# Side-chain replacements in a minibinder against an archaeal Brix domain protein

The binder covered a stretch of β-sheet and its flanking loops, rich in arginine and lysine, on an archaeal probable Brix domain-containing ribosomal biogenesis protein. The 65-residue minibinder met this surface with its first and third helices and two loops.

Target sequence: MIITTARKPSSKTRIFCKHLSRFTGWEYVTRGKTSLEMLADEPFLLVGEHKGNPGSFNFYTNGSSVLSIYFSVSTEKDTRPGEEPTVEGESPLASAFSKASGLKMEGTSERIIRVNDKIEFIDKDTPVIILKVLGKRGEGIV

Starting binder: QELYGFSDGQFQLYLEVQAADSKAEYDRIIDAYEAAGVIDKNSPEFKKFYDDFIKDAAEALEEEQ

The two are predicted to dock like this:
């Protein structure tokens, strides 16, 4: 999975993308080097912002948006690079997140993305990134 | 789906503006949304939405010339 942004992201958004990249193992590619058309054959995550704060995820598969989440960041801490996370949750959003990201909901990992009314990025039982979900759009989400 | 602070069309427009590579692409997006009746550029609702969610991204595209 590739992480990118709109053009000229704020420093807060850039820091968020670096933390997300370290947690997930996804590659953060700065927008200045990447046209989204160049990524058309690869899944990517566009991190959007609102008034200089990270505020949305937009997952693309084959050049099409497949899942969008609007959120506010409640917690954000740095992590070291670690093992690939697994997705947890029993909601349609959790299943959509797993499908859009390519992360599995089965197996064991010390890193967990728990998807409910919040999205919690958990390293060894410690939440390091917490997103409060404020809106969502995607196939199979009502 | 209910989106906090957004209509469905506003959320979609916000997301597409975040993805735009150039001012020309941004202009085509705006024109398409207006032609489809999703937005009205002259309405007070759109002006407030623009100021709150679109303006910074639009200005960044102008600066990337």
């Amino acid at each position: 999975m590739i992480i990118t942004t709109a053009r000229k992201p704020s420093s807060k958004t850039r820091i968020f993308c670096k933390h997300l990249s370290r947690f997930t193992g996804w590659e953060y590619v700065t927008r200045g080097k990447t046209s989204l058309e160049m990524l058309a054959d690869e899944p990517f995550l566009l991190v959007g912002e609102h008034k200089g704060n990270p505020g949305s995820f937009n997952f693309y598969t084959n050049g099409s948006s497949v899942l969008s989440i609007y959120f506010s960041v409640s917690t954000e801490k740095d992590t070291r690079p670690g093992e690939e996370p697994t997705v947890e949750g029993e909601s349609p959003l959790a299943s959509a997140f797993s499908k859009a990201s390519g992360l599995k909901m089965e197996g064991t990992s010390e890193r967990i993305i728990r998807v409910n009314d919040k999205i919690e990025f958990i390293d060894k039982d410690t939440p390091v990134i917490i997103l409060k979900v404020l809106g969502k759009r995607g196939e199979g989400i009502v | 789906q209910e989106l906090y602070g957004f209509s469905d069309g506003q959320f979609q427009l916000y997301l597409e503006v975040q993805a735009a590579d150039s001012k020309a692409e941004y202009d085509r997006i705006i024109d398409a949304y207006e032609a489809a009746g999703v937005i009205d550029k002259n309405s007070p609702e759109f002006k407030k939405f623009y100021d709150d969610f679109i303006k910074d991204a639009a200005e960044a595209l102008e600066e990337e010339q």

Every structure and every verdict on binding came from prediction, not measurement. Each mutant was built from and compared with the parent, the best design up to that point. All replacements were in the binder.

## p.Tyr14Asn, p.Leu15Trp, p.Leu61Asp

Predicted affinity decreased sharply, and the mutant could not be placed reliably on the target. In the parent, Tyr14 hydrogen-bonded to target Glu49 and Ser56, Leu15 lay against target Asn58 and Ser68, and Leu61 met target Arg7. No single replacement could be blamed.

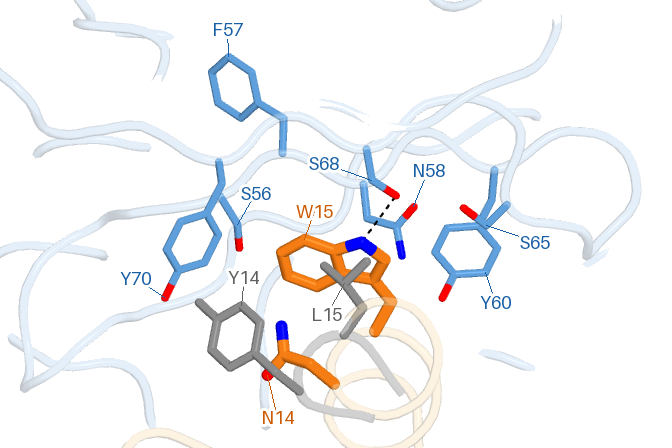
p.Leu15Trp and p.Tyr14Asn near target Ser56, Asn58 and Ser68, with old side chains gray, new ones orange and target residues blue. Only one of the repeated predictions is pictured each time, with dashes for its possible hydrogen bonds; the text counts only contacts that most of the models share.

## p.Gln12Trp, p.Glu64Tyr

This pair was computed to be unfavorable. Trp12 lacked glutamine's hydrogen bond to target Arg137, while Tyr64 traded a salt bridge with target Arg7 for hydrogen bonds to the backbone of target Gly32 and Lys33. The new contacts apparently did not compensate.

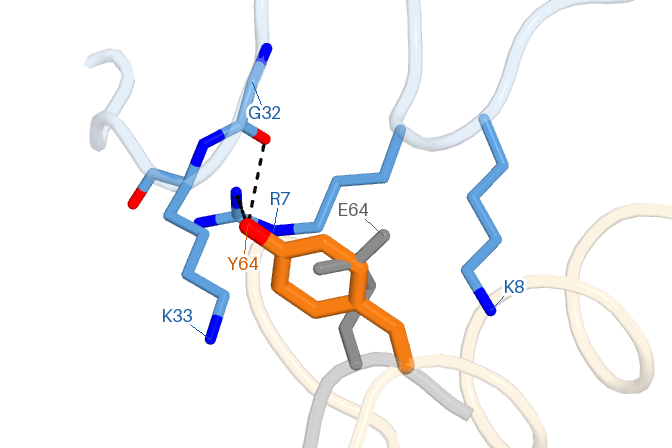
p.Glu64Tyr with target Arg7, Lys8, Gly32 and Lys33.

## p.Ala20Arg, p.Phe53Ile

By the model, this mutant was much less likely to bind, and its position was uncertain. The Ala20 backbone had bonded to target Arg31, and Phe53 had rested on target His50. Placing arginine near arginine, or removing the ring, may have been responsible.

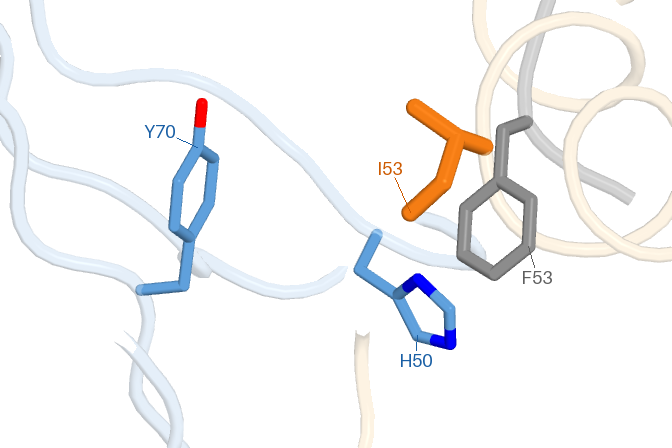
p.Phe53Ile beside target His50 and Tyr70.

## p.Asp8Gly, p.Phe11Thr

A large decrease in predicted affinity followed, with no dependable complex. In helix 1, the Asp8 backbone had bonded to target Arg137, and Phe11 had covered target Ser68, Tyr70 and Arg137. Threonine offers less surface, and both new residues tend to weaken helices.

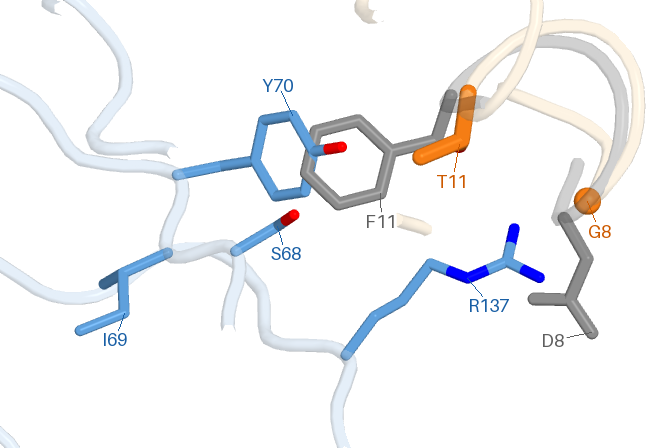
p.Phe11Thr and p.Asp8Gly near target Ser68, Tyr70 and Arg137.

## p.Asp52Glu

This replacement was computed to be strongly favorable, and the mutant became the parent. Asp52, in helix 3, had bonded to target His50 only through its backbone. Glu52 hydrogen-bonded to that histidine and formed a salt bridge with target Lys51, probably helped by its extra methylene. Binder Leu3, Tyr14 and Leu15 also settled against target Tyr70 as binder Phe6 left it.

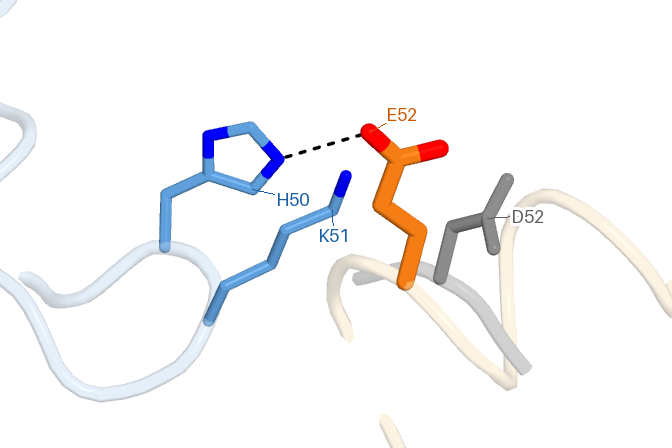
p.Asp52Glu with target His50 and Lys51.

## p.Leu3Val, p.Asp21Gln, p.Asp56Thr

Predicted affinity decreased greatly. The shorter Val3 lost target Tyr70 and only grazed target Leu134. In the loop after helix 1, neutral Gln21 gave up salt bridges with target Arg7 and Arg31, a plausible cost on this basic patch. Asp56 had had little contact to lose.

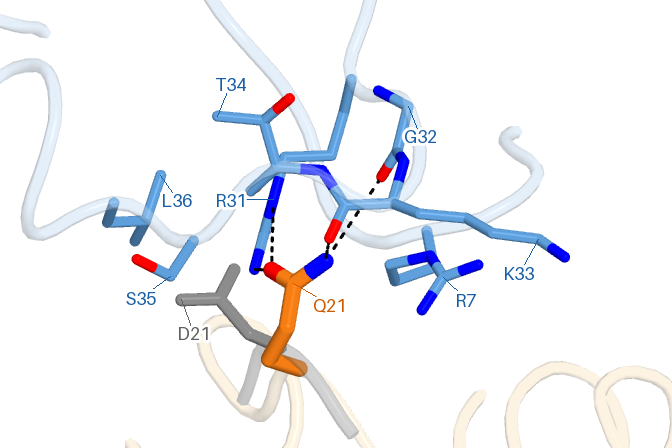
p.Asp21Gln among target Arg7, Arg31 and Ser35.

## p.Tyr4His, p.Ala19Val

The model found binding far less likely and gave no trustworthy arrangement. Tyr4, in the N-terminal loop, had spanned target His50 and Leu134, and the Ala19 backbone had bonded to target Arg31. Histidine may have been too small, or branched valine awkward at the helix end.

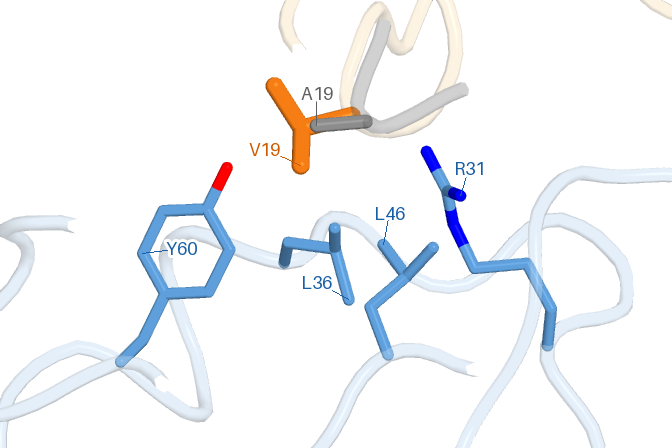
p.Ala19Val near target Arg31, Leu36 and Leu46.

## p.Tyr4Met, p.Leu15Ala

Together these were computed to be very unfavorable. Met4 kept target Leu134 but lost target His50, and Ala15 no longer reached target Tyr70 and scarcely met target Asn58. Thinner packing at either site could explain the result.

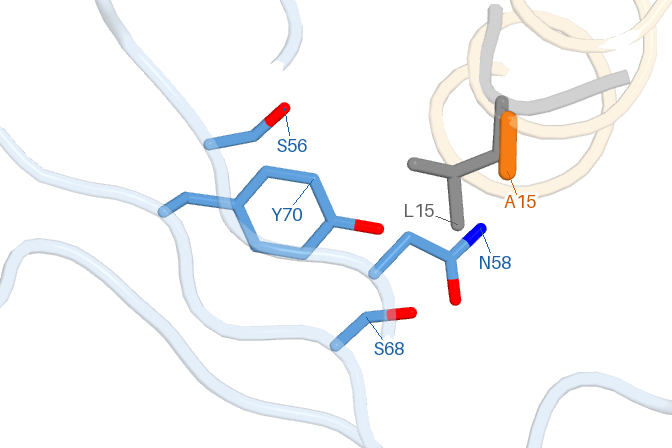
p.Leu15Ala facing target Asn58, Ser68 and Tyr70.

## p.Tyr4Val, p.Glu52Gln, p.Leu61Phe

This mutant showed a steep decrease in predicted affinity. Val4 made no lasting contact, and Gln52 lost both the hydrogen bond to target His50 and the salt bridge to target Lys51. Phe61 still lay on target Arg7, making the other two replacements the likelier causes.

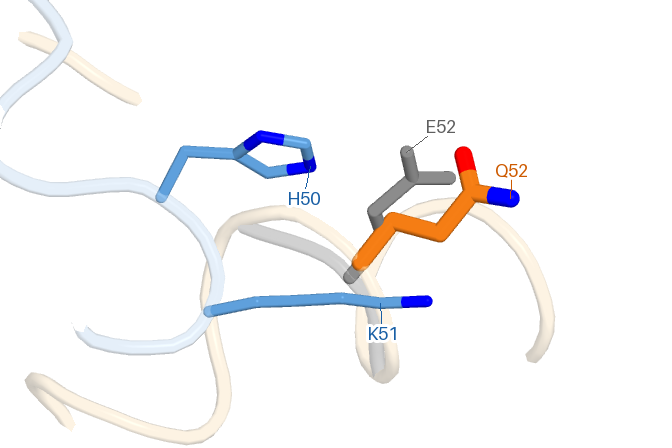
p.Glu52Gln beside target His50 and Lys51.

## p.Leu15Asp

Predicted affinity was essentially unchanged, so the parent stayed. Leucine had lain against target Asn58 and Tyr70; aspartate hydrogen-bonded to target Ser68 and Tyr70 and paired with target Arg137. These bonds may have just offset the cost of stripping water from a charge.

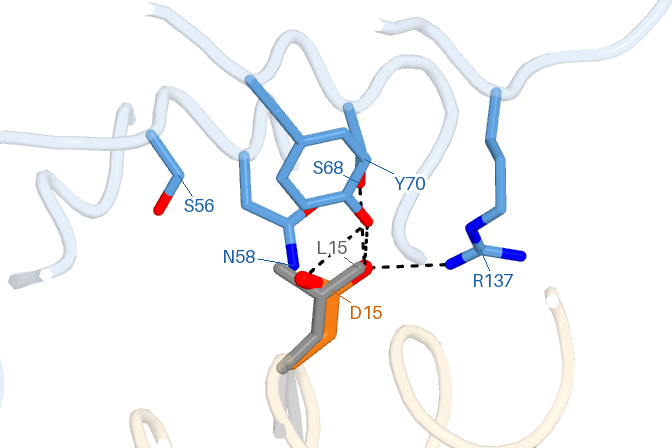
p.Leu15Asp with target Ser68, Tyr70 and Arg137.

## p.Gln10Leu, p.Glu52Pro

Predicted affinity increased, and both replacements were carried forward. Pro52 exchanged glutamate's side-chain bonds for a backbone-to-backbone hydrogen bond with target Lys51. Neither residue at binder position 10 touched the target consistently, so the contacts did not clearly explain the gain.

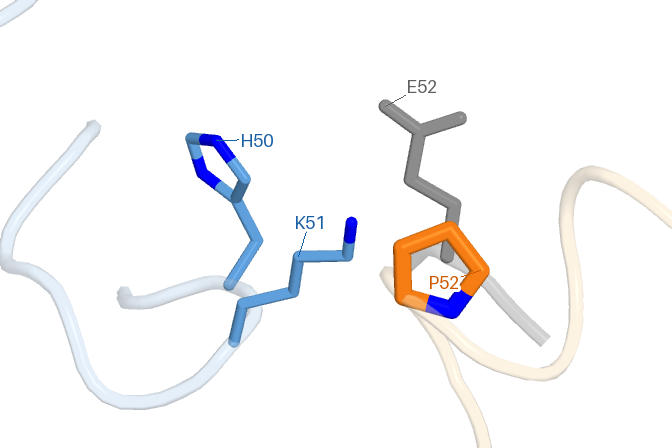
p.Glu52Pro near target His50 and Lys51.

## p.Leu15Asp, p.Pro52Glu

The pair was computed to be roughly neutral and was not kept. Asp15 again bonded to target Ser68, Tyr70 and Arg137, and Glu52 regained its bonds to target His50 and Lys51. Only Leu10 separated this mutant from the earlier p.Leu15Asp mutant, yet it matched a better parent. Leucine may therefore have helped, perhaps by stabilizing helix 1.

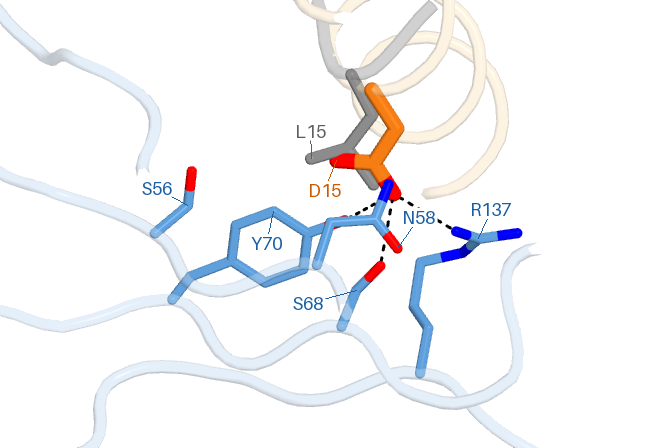
p.Leu15Asp beside target Asn58, Ser68, Tyr70 and Arg137.

## p.Leu3Glu, p.Leu15Asp, p.Glu45Ile

Binding became less likely, by the model. Glu3 kept target Leu134 but lost target Tyr70 and found no charged partner. Asp15 made its usual bonds, while binder position 45 had no persistent target contact before or after, leaving the cause unresolved.

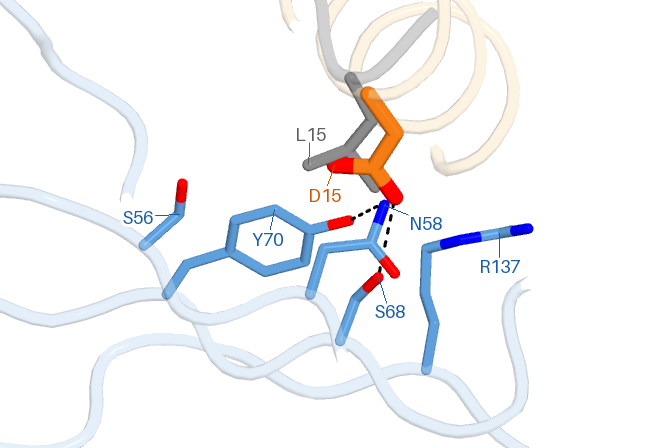
p.Leu15Asp near target Ser56, Ser68, Tyr70 and Arg137.

## p.Leu3Glu, p.Leu15Asp, p.Pro52Glu

This combination was computed to be favorable and became the parent. Glu3 formed a salt bridge with target Lys136, Asp15 repeated its polar bonds, and Glu52 simply leaned on target Lys51. Binder Glu2 also paired with target Lys132, and binder Tyr4 gained a hydrogen bond to target His50 and contact with target Tyr70.

Only Glu3 distinguished this mutant from the neutral p.Leu15Asp, p.Pro52Glu pair. It seemed to help in this background, possibly by anchoring the N-terminal loop.

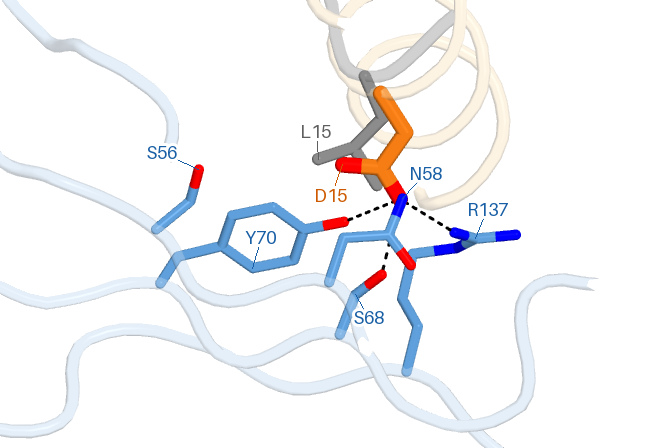
p.Leu15Asp facing target Ser68, Tyr70 and Arg137.

## p.Phe53Tyr

One added hydroxyl decreased predicted affinity sharply. The ring still met target His50, but binder Tyr4 lost its hydrogen bonds to target His50 and Leu134, and binder Glu2 lost its salt bridge. The hydroxyl may have unsettled the N-terminal loop.

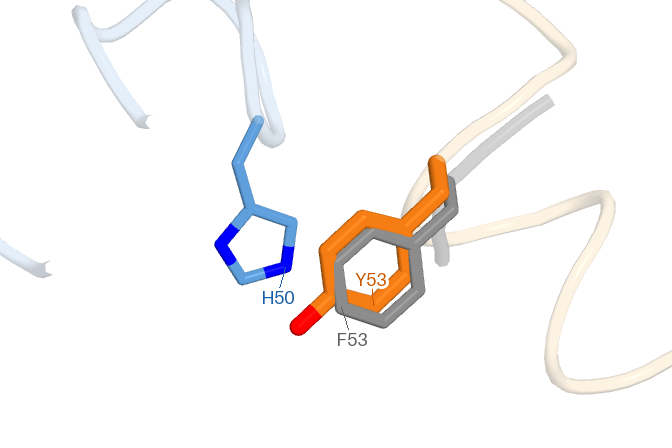
p.Phe53Tyr against target His50.

## p.Glu3Leu, p.Ala19Tyr, p.Phe53Ser

The model judged this mutant far less likely to bind and could not settle on its placement. The replacements removed the charge paired with target Lys136 and the ring on target His50, and added bulk where the binder backbone had met target Arg31. Any of these could have contributed.

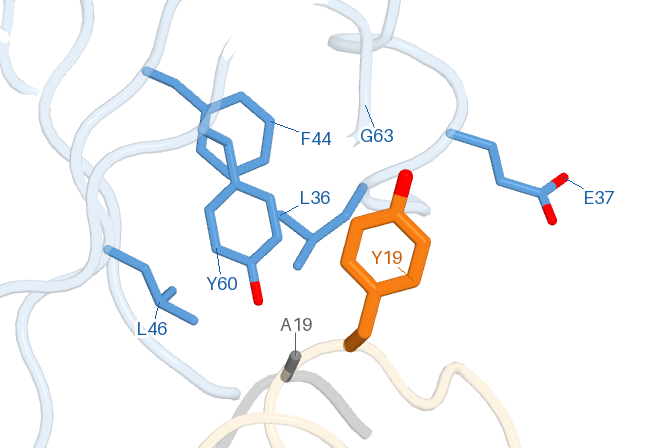
p.Ala19Tyr near target Leu36, Leu46 and Tyr60.

## p.Asp15Asn

The amide was computed to be unfavorable. Asn15 retained the hydrogen bonds to target Ser68 and Tyr70 but lost the salt bridge with target Arg137 and the packing against that tyrosine. A polar residue here apparently needed a negative charge to match leucine.

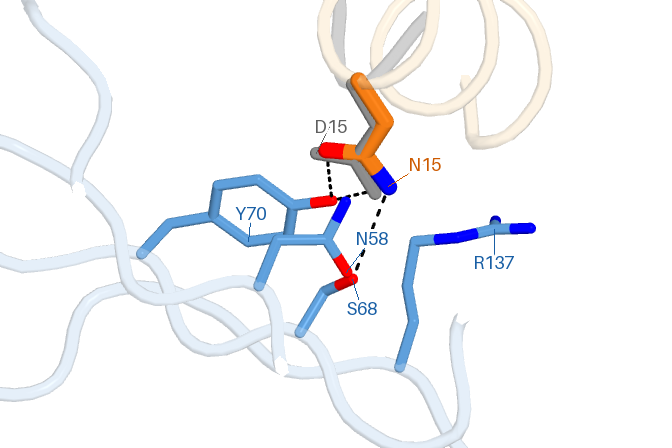
p.Asp15Asn with target Ser68, Tyr70 and Arg137.

## p.Gln12Trp, p.Glu64Asp

Predicted affinity decreased. Trp12 lay on target Arg137 as glutamine had. The shorter Asp64 formed salt bridges with target Arg7 and Lys8 but no longer packed along them, and the binder's N-terminal loop lost contacts too. Keeping the charge evidently did not suffice in this pair.

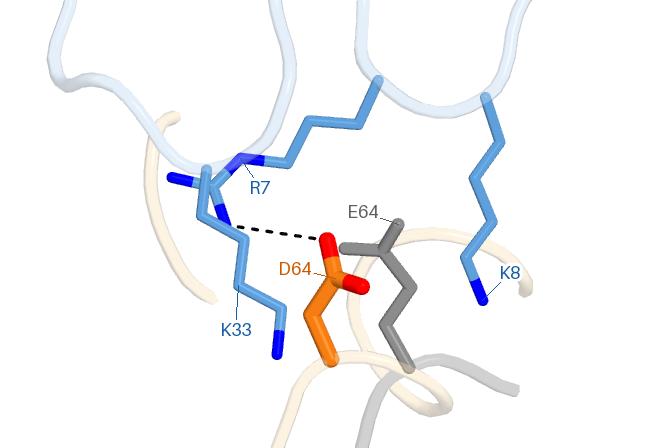
p.Glu64Asp beside target Arg7, Lys8 and Lys33.

## p.Asp21Gln, p.Phe53Leu

These were computed to be strongly unfavorable. Gln21 reduced the salt bridge with target Arg31 to a hydrogen bond and lost the bond to target Ser35. Leu53 still touched target His50, though without an aromatic face. The two effects could not be separated.

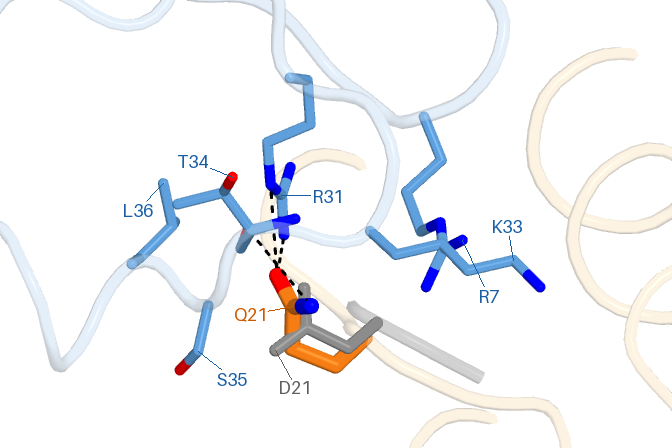
p.Asp21Gln near target Arg7, Arg31 and Ser35.

## The final design

The best design combined p.Leu3Glu, p.Gln10Leu, p.Leu15Asp and p.Asp52Glu. Its interface was modelled with confidence, and its predicted affinity was far above that of the starting binder.

Final binder: QEEYGFSDGLFQLYDEVQAADSKAEYDRIIDAYEAAGVIDKNSPEFKKFYDEFIKDAAEALEEEQ

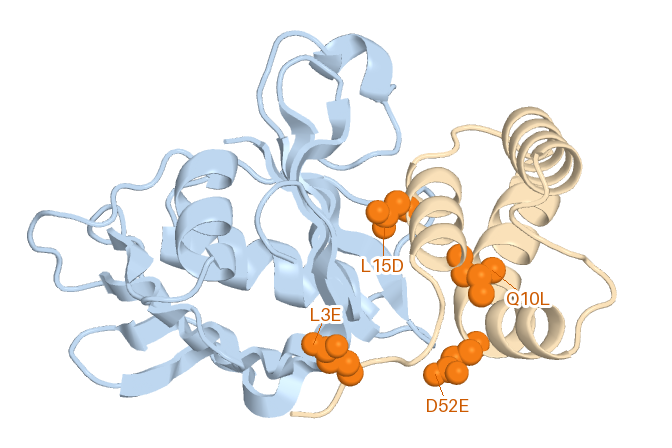
The whole final complex, with the target pale blue, the binder pale orange and side chains that differ from the start as orange spheres.

## What the target wanted from a binder

The predictions favored acidic binder residues facing the target's basic ones: Glu2 and Glu3 at target Lys132 and Lys136, Asp21 at target Arg31, and Glu63 and Glu64 at target Lys8 and Arg7. At binder position 52, glutamate far outperformed aspartate, although proline also served alongside Leu10. Position 15 accepted leucine for packing or aspartate for pairing with target Arg137.

They also favored keeping the binder's aromatic residues, Tyr4, Phe11, Tyr14 and Phe53, around target His50 and Tyr70. The clearest replacements to avoid were p.Phe53Tyr and p.Asp15Asn, each tested alone. Shrinking the aromatics, enlarging Ala19 or Ala20, neutralizing Asp21, altering Glu64 and introducing Trp12 were also disfavored by the model, but were tested only in combinations.